Nanobody mutations against a molybdopterin synthase sulfur carrier subunit

The starting design was a 124-residue nanobody (VHH) modelled against the molybdopterin synthase sulfur carrier subunit from Bacteroidota. All structures and binding outcomes here were predicted by computer rather than measured.

Target: MAIEIVAFGKISEVTGTGLQAEGPDTTEALQQWLHNRYPALQQMRYCIAVNQQIVNSHIPLPDGAQVALLPPFSGG

Starting nanobody: QVQLQESGGGLVQAGGSLRLSCTVSGRTSRDDTMGWFRQAAGKGREFVAAMIVSVGVAYHTDSVKGRFTISKDSAKNTMYLQMNSLKPEDTAVYYCAHSDNPDSISADSYYENWGQGTQVTVSS

The predicted pose of the binder on its target:
């Protein structure tokens, strides 16, 4: 199951603007996958959106989900 | 160069609704973020709502959640702010703003282009 990921803001300087991940089936697993591949993300603030919805909790990733790594609401 | 034009402001009674429009022209990119800010008399400019256009993800400040909805019409390069259940404290000049790829959504310093503003006045 491949998850398409687009990134914005400072996140895209670390990951590039587009990437794909295979394996993660939850947002928690996706964060772990991202942090393993891009360790700098562990020290950055960002939001995750799944299919246009910012998620605040661990949720399943539907097959073919579009994931966005977004700038934080506030810069602080 | 991106150019913005707001419309839809006016006078409305408390509890009423207005829809603001922001028409975008000029060159845009994949990373465009469109925002709405407002400035009440004697106060600083504050964030209302924003959308990252290519992915359609919306942000709203807490005081307007459930009442205001940002949306887009991709065919017309137009961004909307639907304002329902309006209160006198929503009275302000509302500005449409654009950023090519902001590092933070709610900080007005990351928005490079601004409309002229449209007055919204909510009477009790």
């Amino acid at each position: 199951m491949a998850i398409e990921i687009v990134a914005f803001g400072k996140i895209s300087e670390v990951t590039g603007t587009g990437l794909q991940a295979e394996g993660p089936d939850t947002t928690e697993a996706l964060q772990q996958w991202l942090h393993n591949r891009y360790p700098a993300l562990q020290q950055m603030r960002y939001c995750i959106a799944v299919n246009q919805q910012i998620v605040n909790s661990h949720i399943p990733l539907p097959d073919g989900a579009q994931v966005a790594l977004l700038p934080p609401f506030s810069g602080g | 160069q991106v150019q913005l034009q707001e419309s839809g402001g006016g006078l409305v009674q408390a509890g009423g609704s207005l829809r603001l429009s922001c028409t975008v022209s000029g060159r845009t990119s994949r990373d465009d973020t469109m925002g709405w800010f407002r400035q009440a008399a004697g106060k600083g400019r504050e964030f209302v709502a924003a959308m990252i256009v290519s992915v359609g993800v919306a942000y709203h400040t807490d005081s307007v959640k459930g009442r205001f909805t940002i949306s887009k019409d991709s065919a017309k390069n137009t961004m909307y702010l639907q304002m329902n259940s309006l209160k006198p404290e929503d009275t302000a000049v509302y500005y449409c703003a654009h950023s090519d790829n902001p590092d933070s959504i709610s900080a007005d310093s990351y928005y490079e282009n601004w409309g002229q503003g449209t007055q919204v006045t909510v009477s009790s």

Numbering is sequential along each chain, not an antibody scheme. CDR1 sat at the target's F8: binder R30 and D31 touched the ring, and R30 also reached target T17 and hydrogen-bonded to the A7 backbone. In CDR2, I52, V55 and V57 covered a largely nonpolar patch of target F8, Q52, I54 and L70, while Y59 lay against target I54 and bonded to the P71 backbone.

In CDR3, N101 bonded to the target's G9 backbone and D103 rested against K10. Binder S104, I105 and S106 ran along the target's C-terminal tail, P71 to G75, and framework F47 met the tail's F73. Each trial was compared with the parent, the best design up to that point.

Trial 1. S104Y improved predicted binding. In CDR3, the serine had touched target S74 and hydrogen-bonded to the G75 backbone. Tyrosine gave up that bond but lay against P72, S74 and G75, and its broad ring probably covered the tail better. Binder D103 also gained a salt bridge to target K10, while D31 loosened from target F8. Y104 was carried forward.

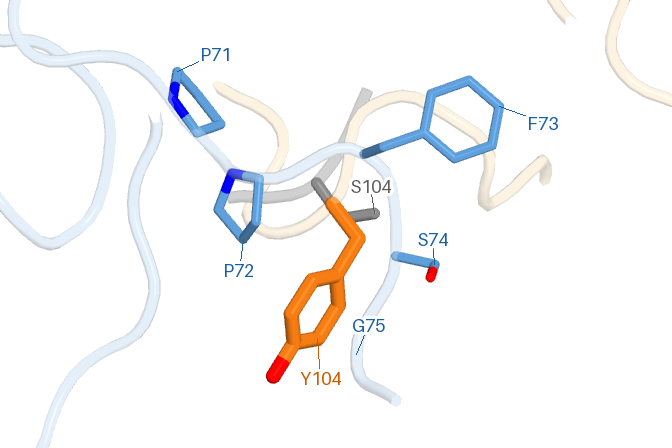
S104Y beside target P71 to G75, with the old side chain in gray, the new one in orange and target residues in blue. Throughout, dashed lines are the polar contacts of just the one model drawn; the text counts only contacts that most of the models share.

Trial 2. R30D/I105W was computed to be unfavorable. The short, acidic D30 kept none of the arginine's contacts with target A7, F8 and T17. W105 retained the backbone bonds to the tail and spread onto target L70, but binder I52 and Y59 lost their contacts with target P71. The larger ring may have displaced its neighbors, though either mutation could have caused the decline.

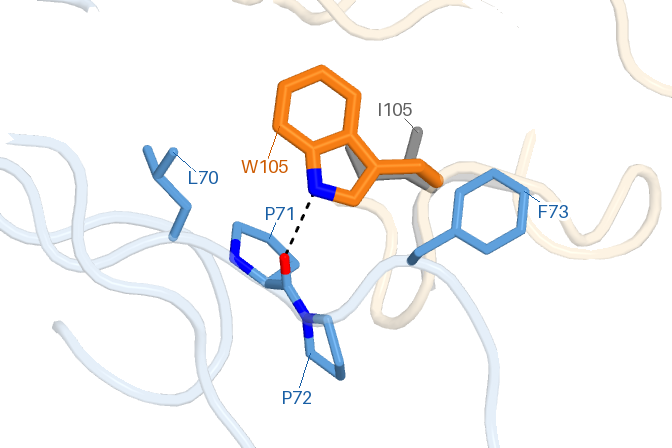
I105W with target L70, P71, P72 and F73.

Trial 3. R30M/S54Y/N101Q greatly reduced predicted binding. The model could not place this variant reliably, so its contacts were unknown. In the parent, R30 and N101 had hydrogen-bonded to the target backbone at A7 and G9, and binder S54 had only grazed target F8. Methionine lacks arginine's hydrogen-bonding group and tyrosine needs far more room than serine, but the effects could not be separated.

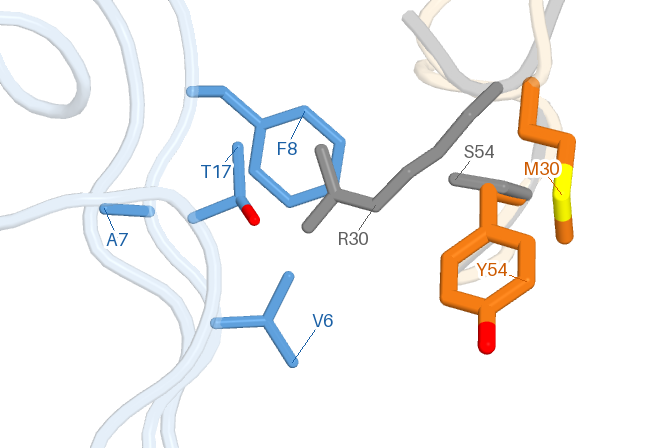
R30M and S54Y near target V6, A7, F8 and T17.

Trial 4. With Y104G/I105V/S106G, predicted binding was reduced. G104 made no lasting contact, and V105 and G106 only brushed target F73, without the former backbone bonds. Binder D103 moved toward target G9 and the K10 backbone, losing its salt bridge. Smaller side chains and flexible glycines probably left this stretch of CDR3 too loose to pair with the tail.

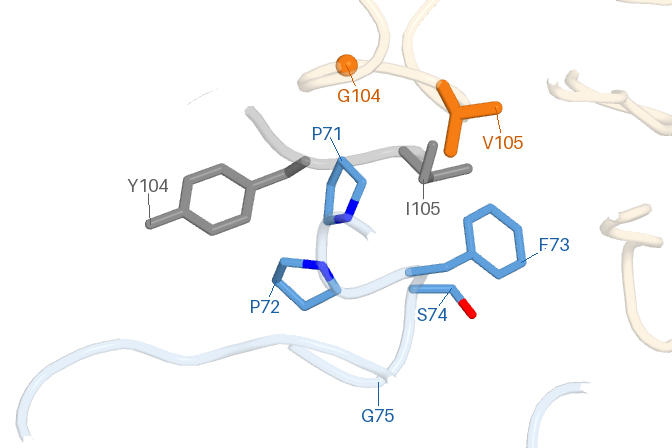
Y104G and I105V along target P71 to G75.

Trial 5. T33A/N101T/S106G left predicted binding about the same. Binder position 33 stayed out of contact, and T101 lacked the asparagine's bond to target G9. G106 kept the main-chain bond to target F73 but lost the serine's side-chain contacts. Gains elsewhere may have compensated: binder D31 engaged target F8 and G9, and the V55 backbone bonded to target Q52. The parent was retained.

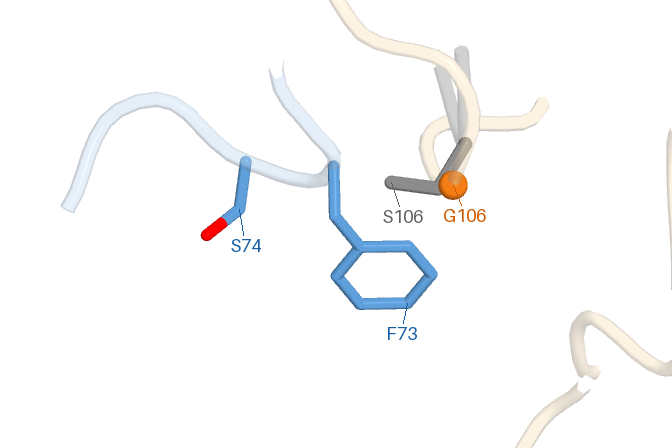
S106G beside target F73 and S74.

Trial 6. Y104R was unfavorable in the calculation. Where tyrosine had covered target P72, S74 and G75, arginine found no stable contact. Binder I105 also lost its backbone bond to target F73, and I52 came away from target P71. A flexible, charged side chain seemed a poor substitute for the ring, which may have helped steady the neighboring contacts.

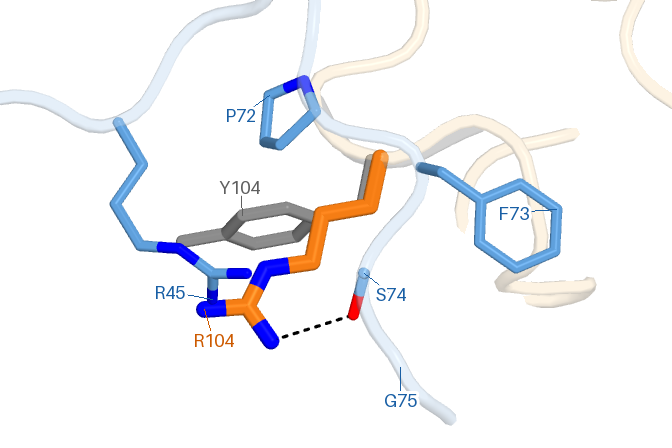
Y104R with target R45 and P72 to G75.

Trial 7. Predicted binding was reduced by D31T/S106I. T31 rested more firmly on target F8 than the aspartate had, but neighboring R30 lost target A7, F8 and T17. I106 touched target F73 and S74 without the serine's hydrogen bonds to F73. The new contacts, which included binder I105 against F73, apparently did not offset these losses in CDR1 and CDR3.

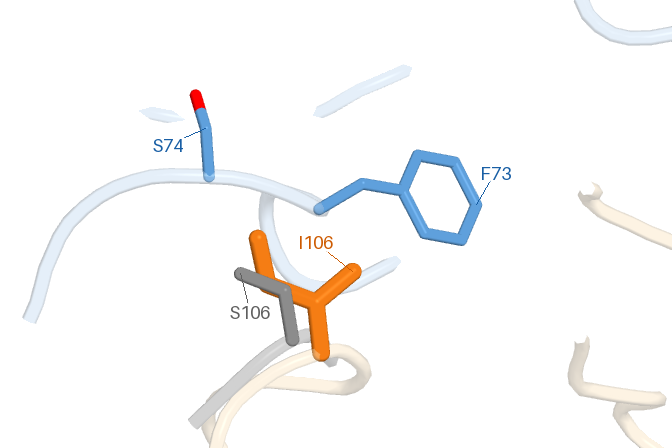
S106I next to target F73 and S74.

Trial 8. D31V/V55F/V57I was computed to be strongly unfavorable, and no dependable binding mode emerged. In the parent, D31 had skimmed target F8, V55 had rested on it, and V57 had fitted among target A49, Q52, I54 and L70. All the replacements were nonpolar, so the larger CDR2 side chains may simply have overfilled the patch, although none was tested alone.

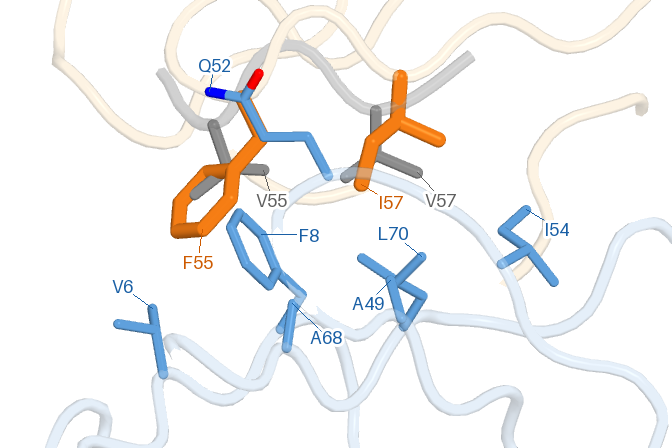
V55F and V57I among target F8, A49, Q52, I54 and L70.

Trial 9. I52D/G56D sharply reduced predicted binding and left the nanobody's position uncertain. Binder I52 had lain against target F8, L70 and P71, where burying a carboxylate would likely be costly. Binder G56 had made no regular contact, but replacing a glycine could also have strained the CDR2 turn.

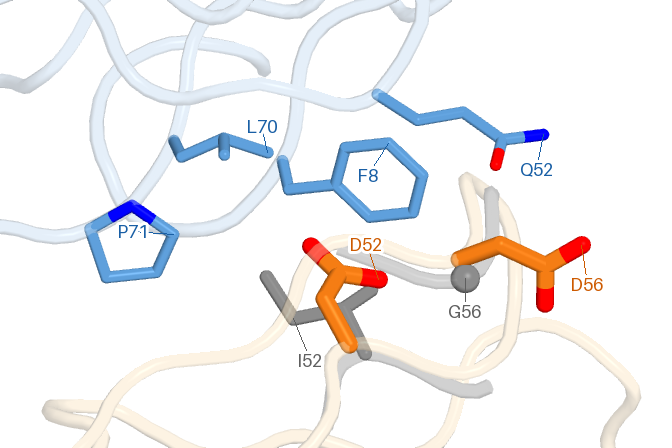
I52D and G56D with target F8, Q52, L70 and P71, the variant laid onto the earlier design's pose.

Trial 10. N101T made essentially no difference to predicted binding. This CDR3 position exchanged a hydrogen bond to the target's G9 backbone for close contact with F8 and G9. Threonine's methyl group plausibly suited that surface well enough to make an even trade. The mutation was not adopted at this point.

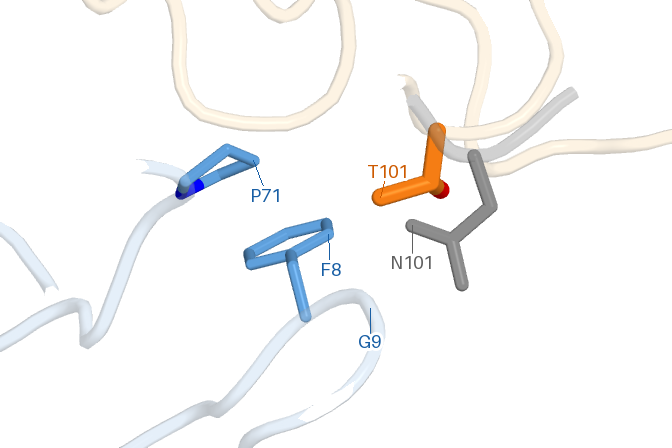
N101T beside target F8, G9 and P71.

Trial 11. For P102M/Y104W/S106E, predicted binding was greatly reduced. M102 reached target F8 and P71, where proline had only skimmed P71. However, W104 lost the tyrosine's hold on the tail and just grazed F73, while E106 touched S74 without bonding to F73. Binder F47, I52 and Y59 also lost tail contacts, suggesting that the larger residues together disturbed the fit.

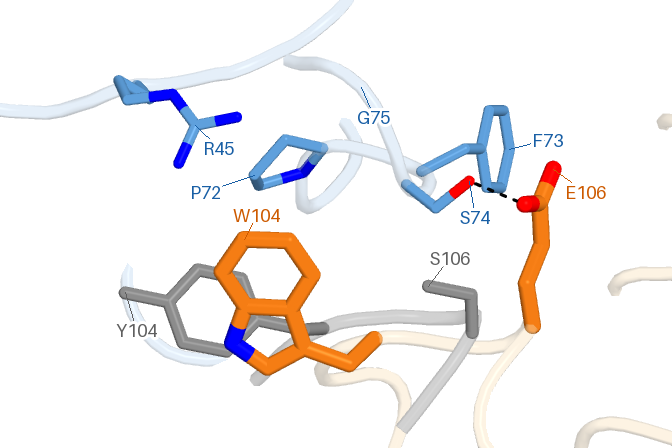
Y104W and S106E with target R45 and P72 to G75.

Trial 12. V53I left predicted binding effectively unchanged. Neither valine nor isoleucine at this CDR2 position made a persistent contact with the target, consistent with a small change outside the interface. The parent stayed as it was.

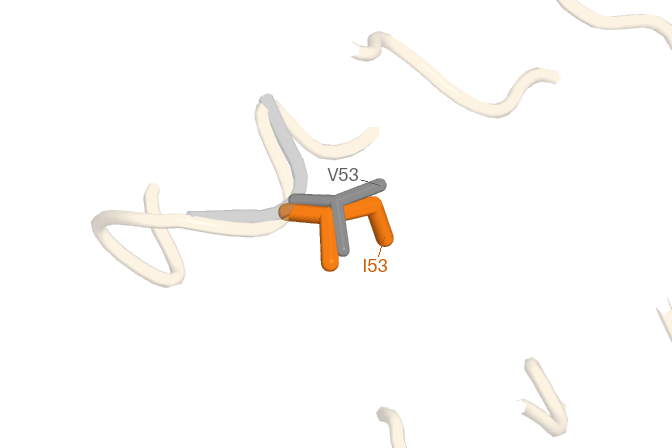
V53I, with no target residue close enough to be drawn.

Trial 13. N101D/D103Q/S106W was computed to be highly unfavorable, with no reliable placement on the target. The mutations removed the amide that had bonded to target G9 and the charge that had paired with K10. They also put a bulky ring where a small serine had bonded to target F73. Any of these could have contributed.

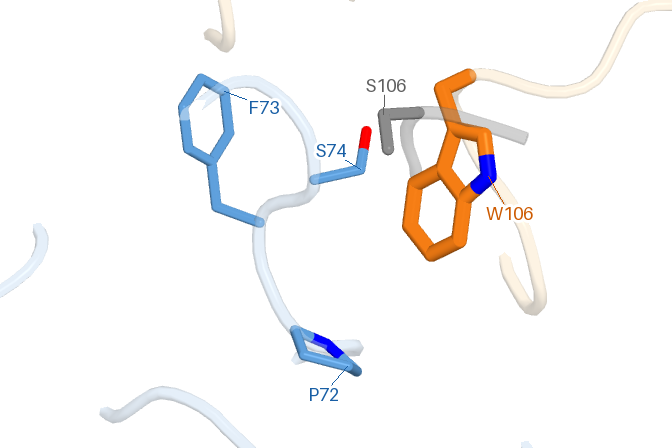
S106W near target P72, F73 and S74.

Trial 14. Predicted binding was much reduced with V53W/N101T/S106A, and the complex could not be modelled with confidence. N101T, next to target G9, had been neutral alone, which pointed toward the other mutations or the combination. Tryptophan may have crowded CDR2 at a position that had made no target contact, and alanine lacked the hydroxyl that had bonded to target F73.

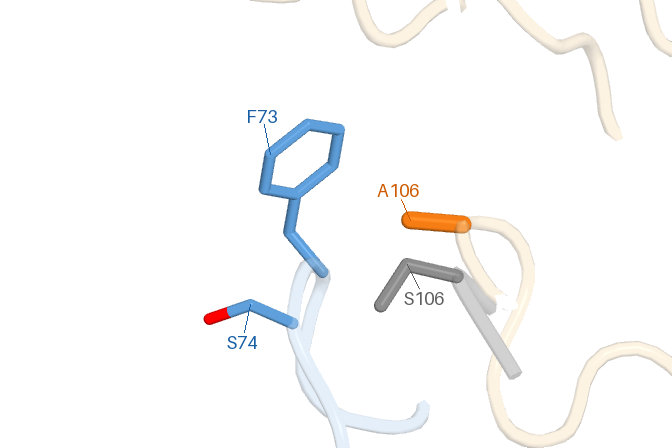
S106A by target F73 and S74.

Trial 15. V53I/N101T was computed to be favorable. I53 remained out of contact, while T101 replaced the asparagine's bond to target G9 with packing against F8, G9 and now P71. Each mutation had been neutral alone on this same parent. A subtle shift between CDR2 and CDR3 might have seated the threonine better, but the contacts explained the gain only in part. Both were carried forward.

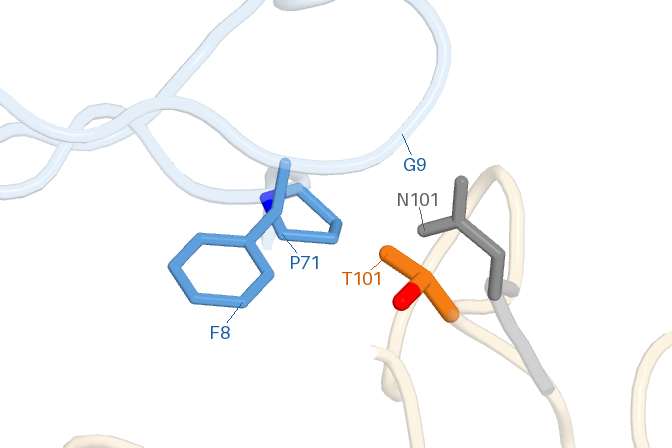
N101T with target F8, G9 and P71.

Trial 16. T33A/M34I/A107S improved predicted binding. None of these CDR1 and CDR3 positions held a contact with the target before or after, so the effect was probably indirect, through loop shape. Binder D31 settled against target F8, and the V55 backbone bonded to target Q52. Those contacts had also appeared in trial 5, which shared T33A, but that mutation was never isolated. All three entered the parent.

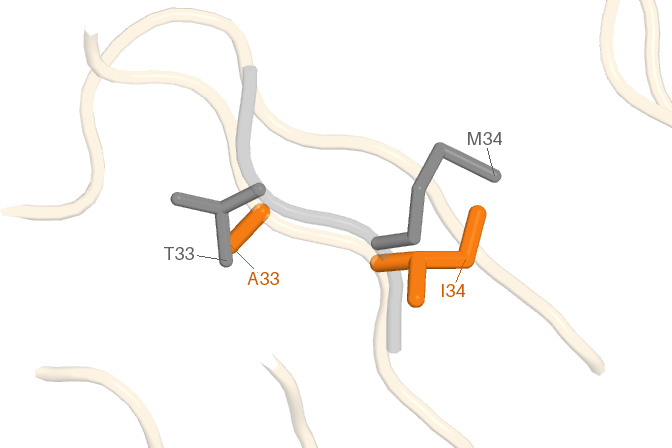
T33A and M34I, with no target residue within drawing distance.

Trial 17. V57N/S106L reduced predicted binding substantially, and the nanobody adopted a different pose. Polar N57 lost the valine's place among target A49, Q52, I54 and L70. L106 no longer hydrogen-bonded to target F73 and instead lay against target C47, I54, L70 and F73. The leucine seemed to have taken over part of the nonpolar patch at the expense of the original arrangement.

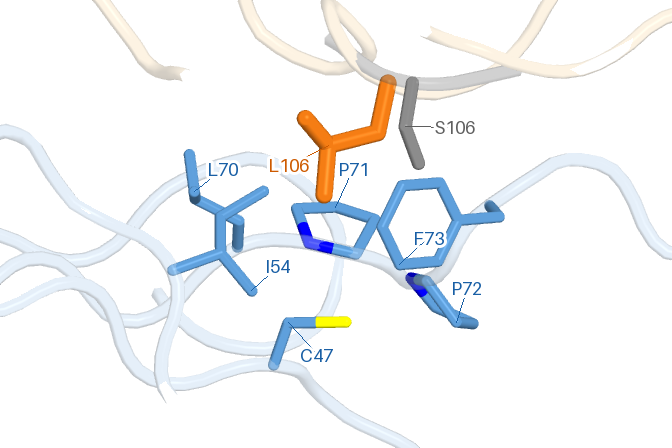
S106L with target C47, I54, L70 and P71 to F73, the old binder laid onto the new pose.

Trial 18. Y59H/D103V was strongly unfavorable in the prediction. H59 still touched target F73 but lost the tyrosine's contact with target I54 and its bond to the P71 backbone, probably because histidine is shorter. V103 left target K10 and only brushed P71 and P72. Binder F47, I52 and S106 also lost packing against the tail, though neither mutation could be blamed individually.

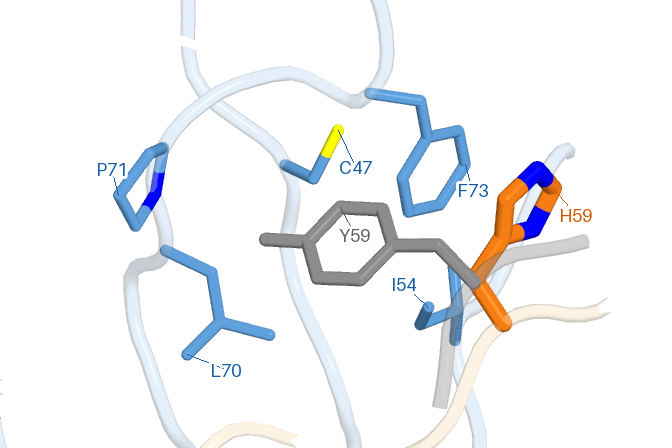
Y59H with target C47, I54, L70, P71 and F73.

The best design came from trial 16 and carried T33A/M34I/V53I/N101T/S104Y/A107S. Its predicted binding was greatly improved over the start, with moderate confidence in the modelled interface.

Final nanobody: QVQLQESGGGLVQAGGSLRLSCTVSGRTSRDDAIGWFRQAAGKGREFVAAMIISVGVAYHTDSVKGRFTISKDSAKNTMYLQMNSLKPEDTAVYYCAHSDTPDYISSDSYYENWGQGTQVTVSS

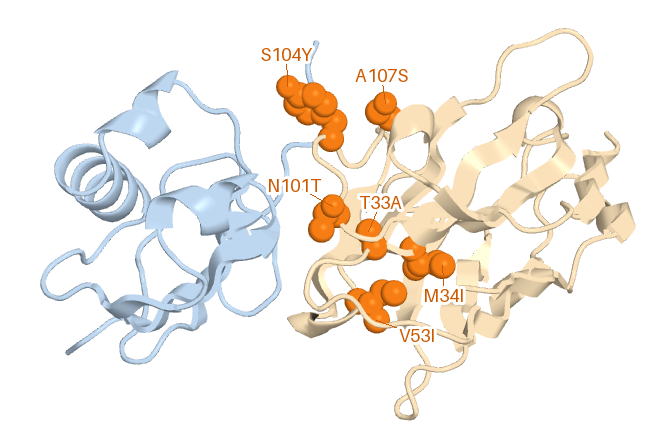
The whole final complex, with the target in pale blue, the binder in pale orange and side chains that differ from the start as orange spheres.

The predictions favored a binder that held both the target's C-terminal tail and the nonpolar patch around F8 and L70. At the tail, they favored tyrosine at binder position 104, the only mutation computed to help on its own. Binder I105 and S106 supplied backbone pairing with target P72 and F73, reinforced by the serine's hydroxyl. Binder F47 and Y59 lay against F73, with Y59 long enough to bond to the target's P71 backbone.

On the patch, the favored side chains were compact and aliphatic: binder I52, V55 and V57. Around it, the best design kept R30 reaching target A7, F8 and T17, D31 against F8, and D103 against K10, though without a persistent salt bridge. Position 101 accepted asparagine or threonine, and combinations of modest changes in the loops improved predicted binding even where the mutated residues did not touch the target.

The predictions argued against arginine at binder position 104, charged, polar or bulkier residues at the CDR2 positions covering the patch, and large side chains at 106. They also disfavored variants that replaced R30, Y59, D103 or I105. Apart from Y104R, these cautions came from combined mutations and were less certain for any single position.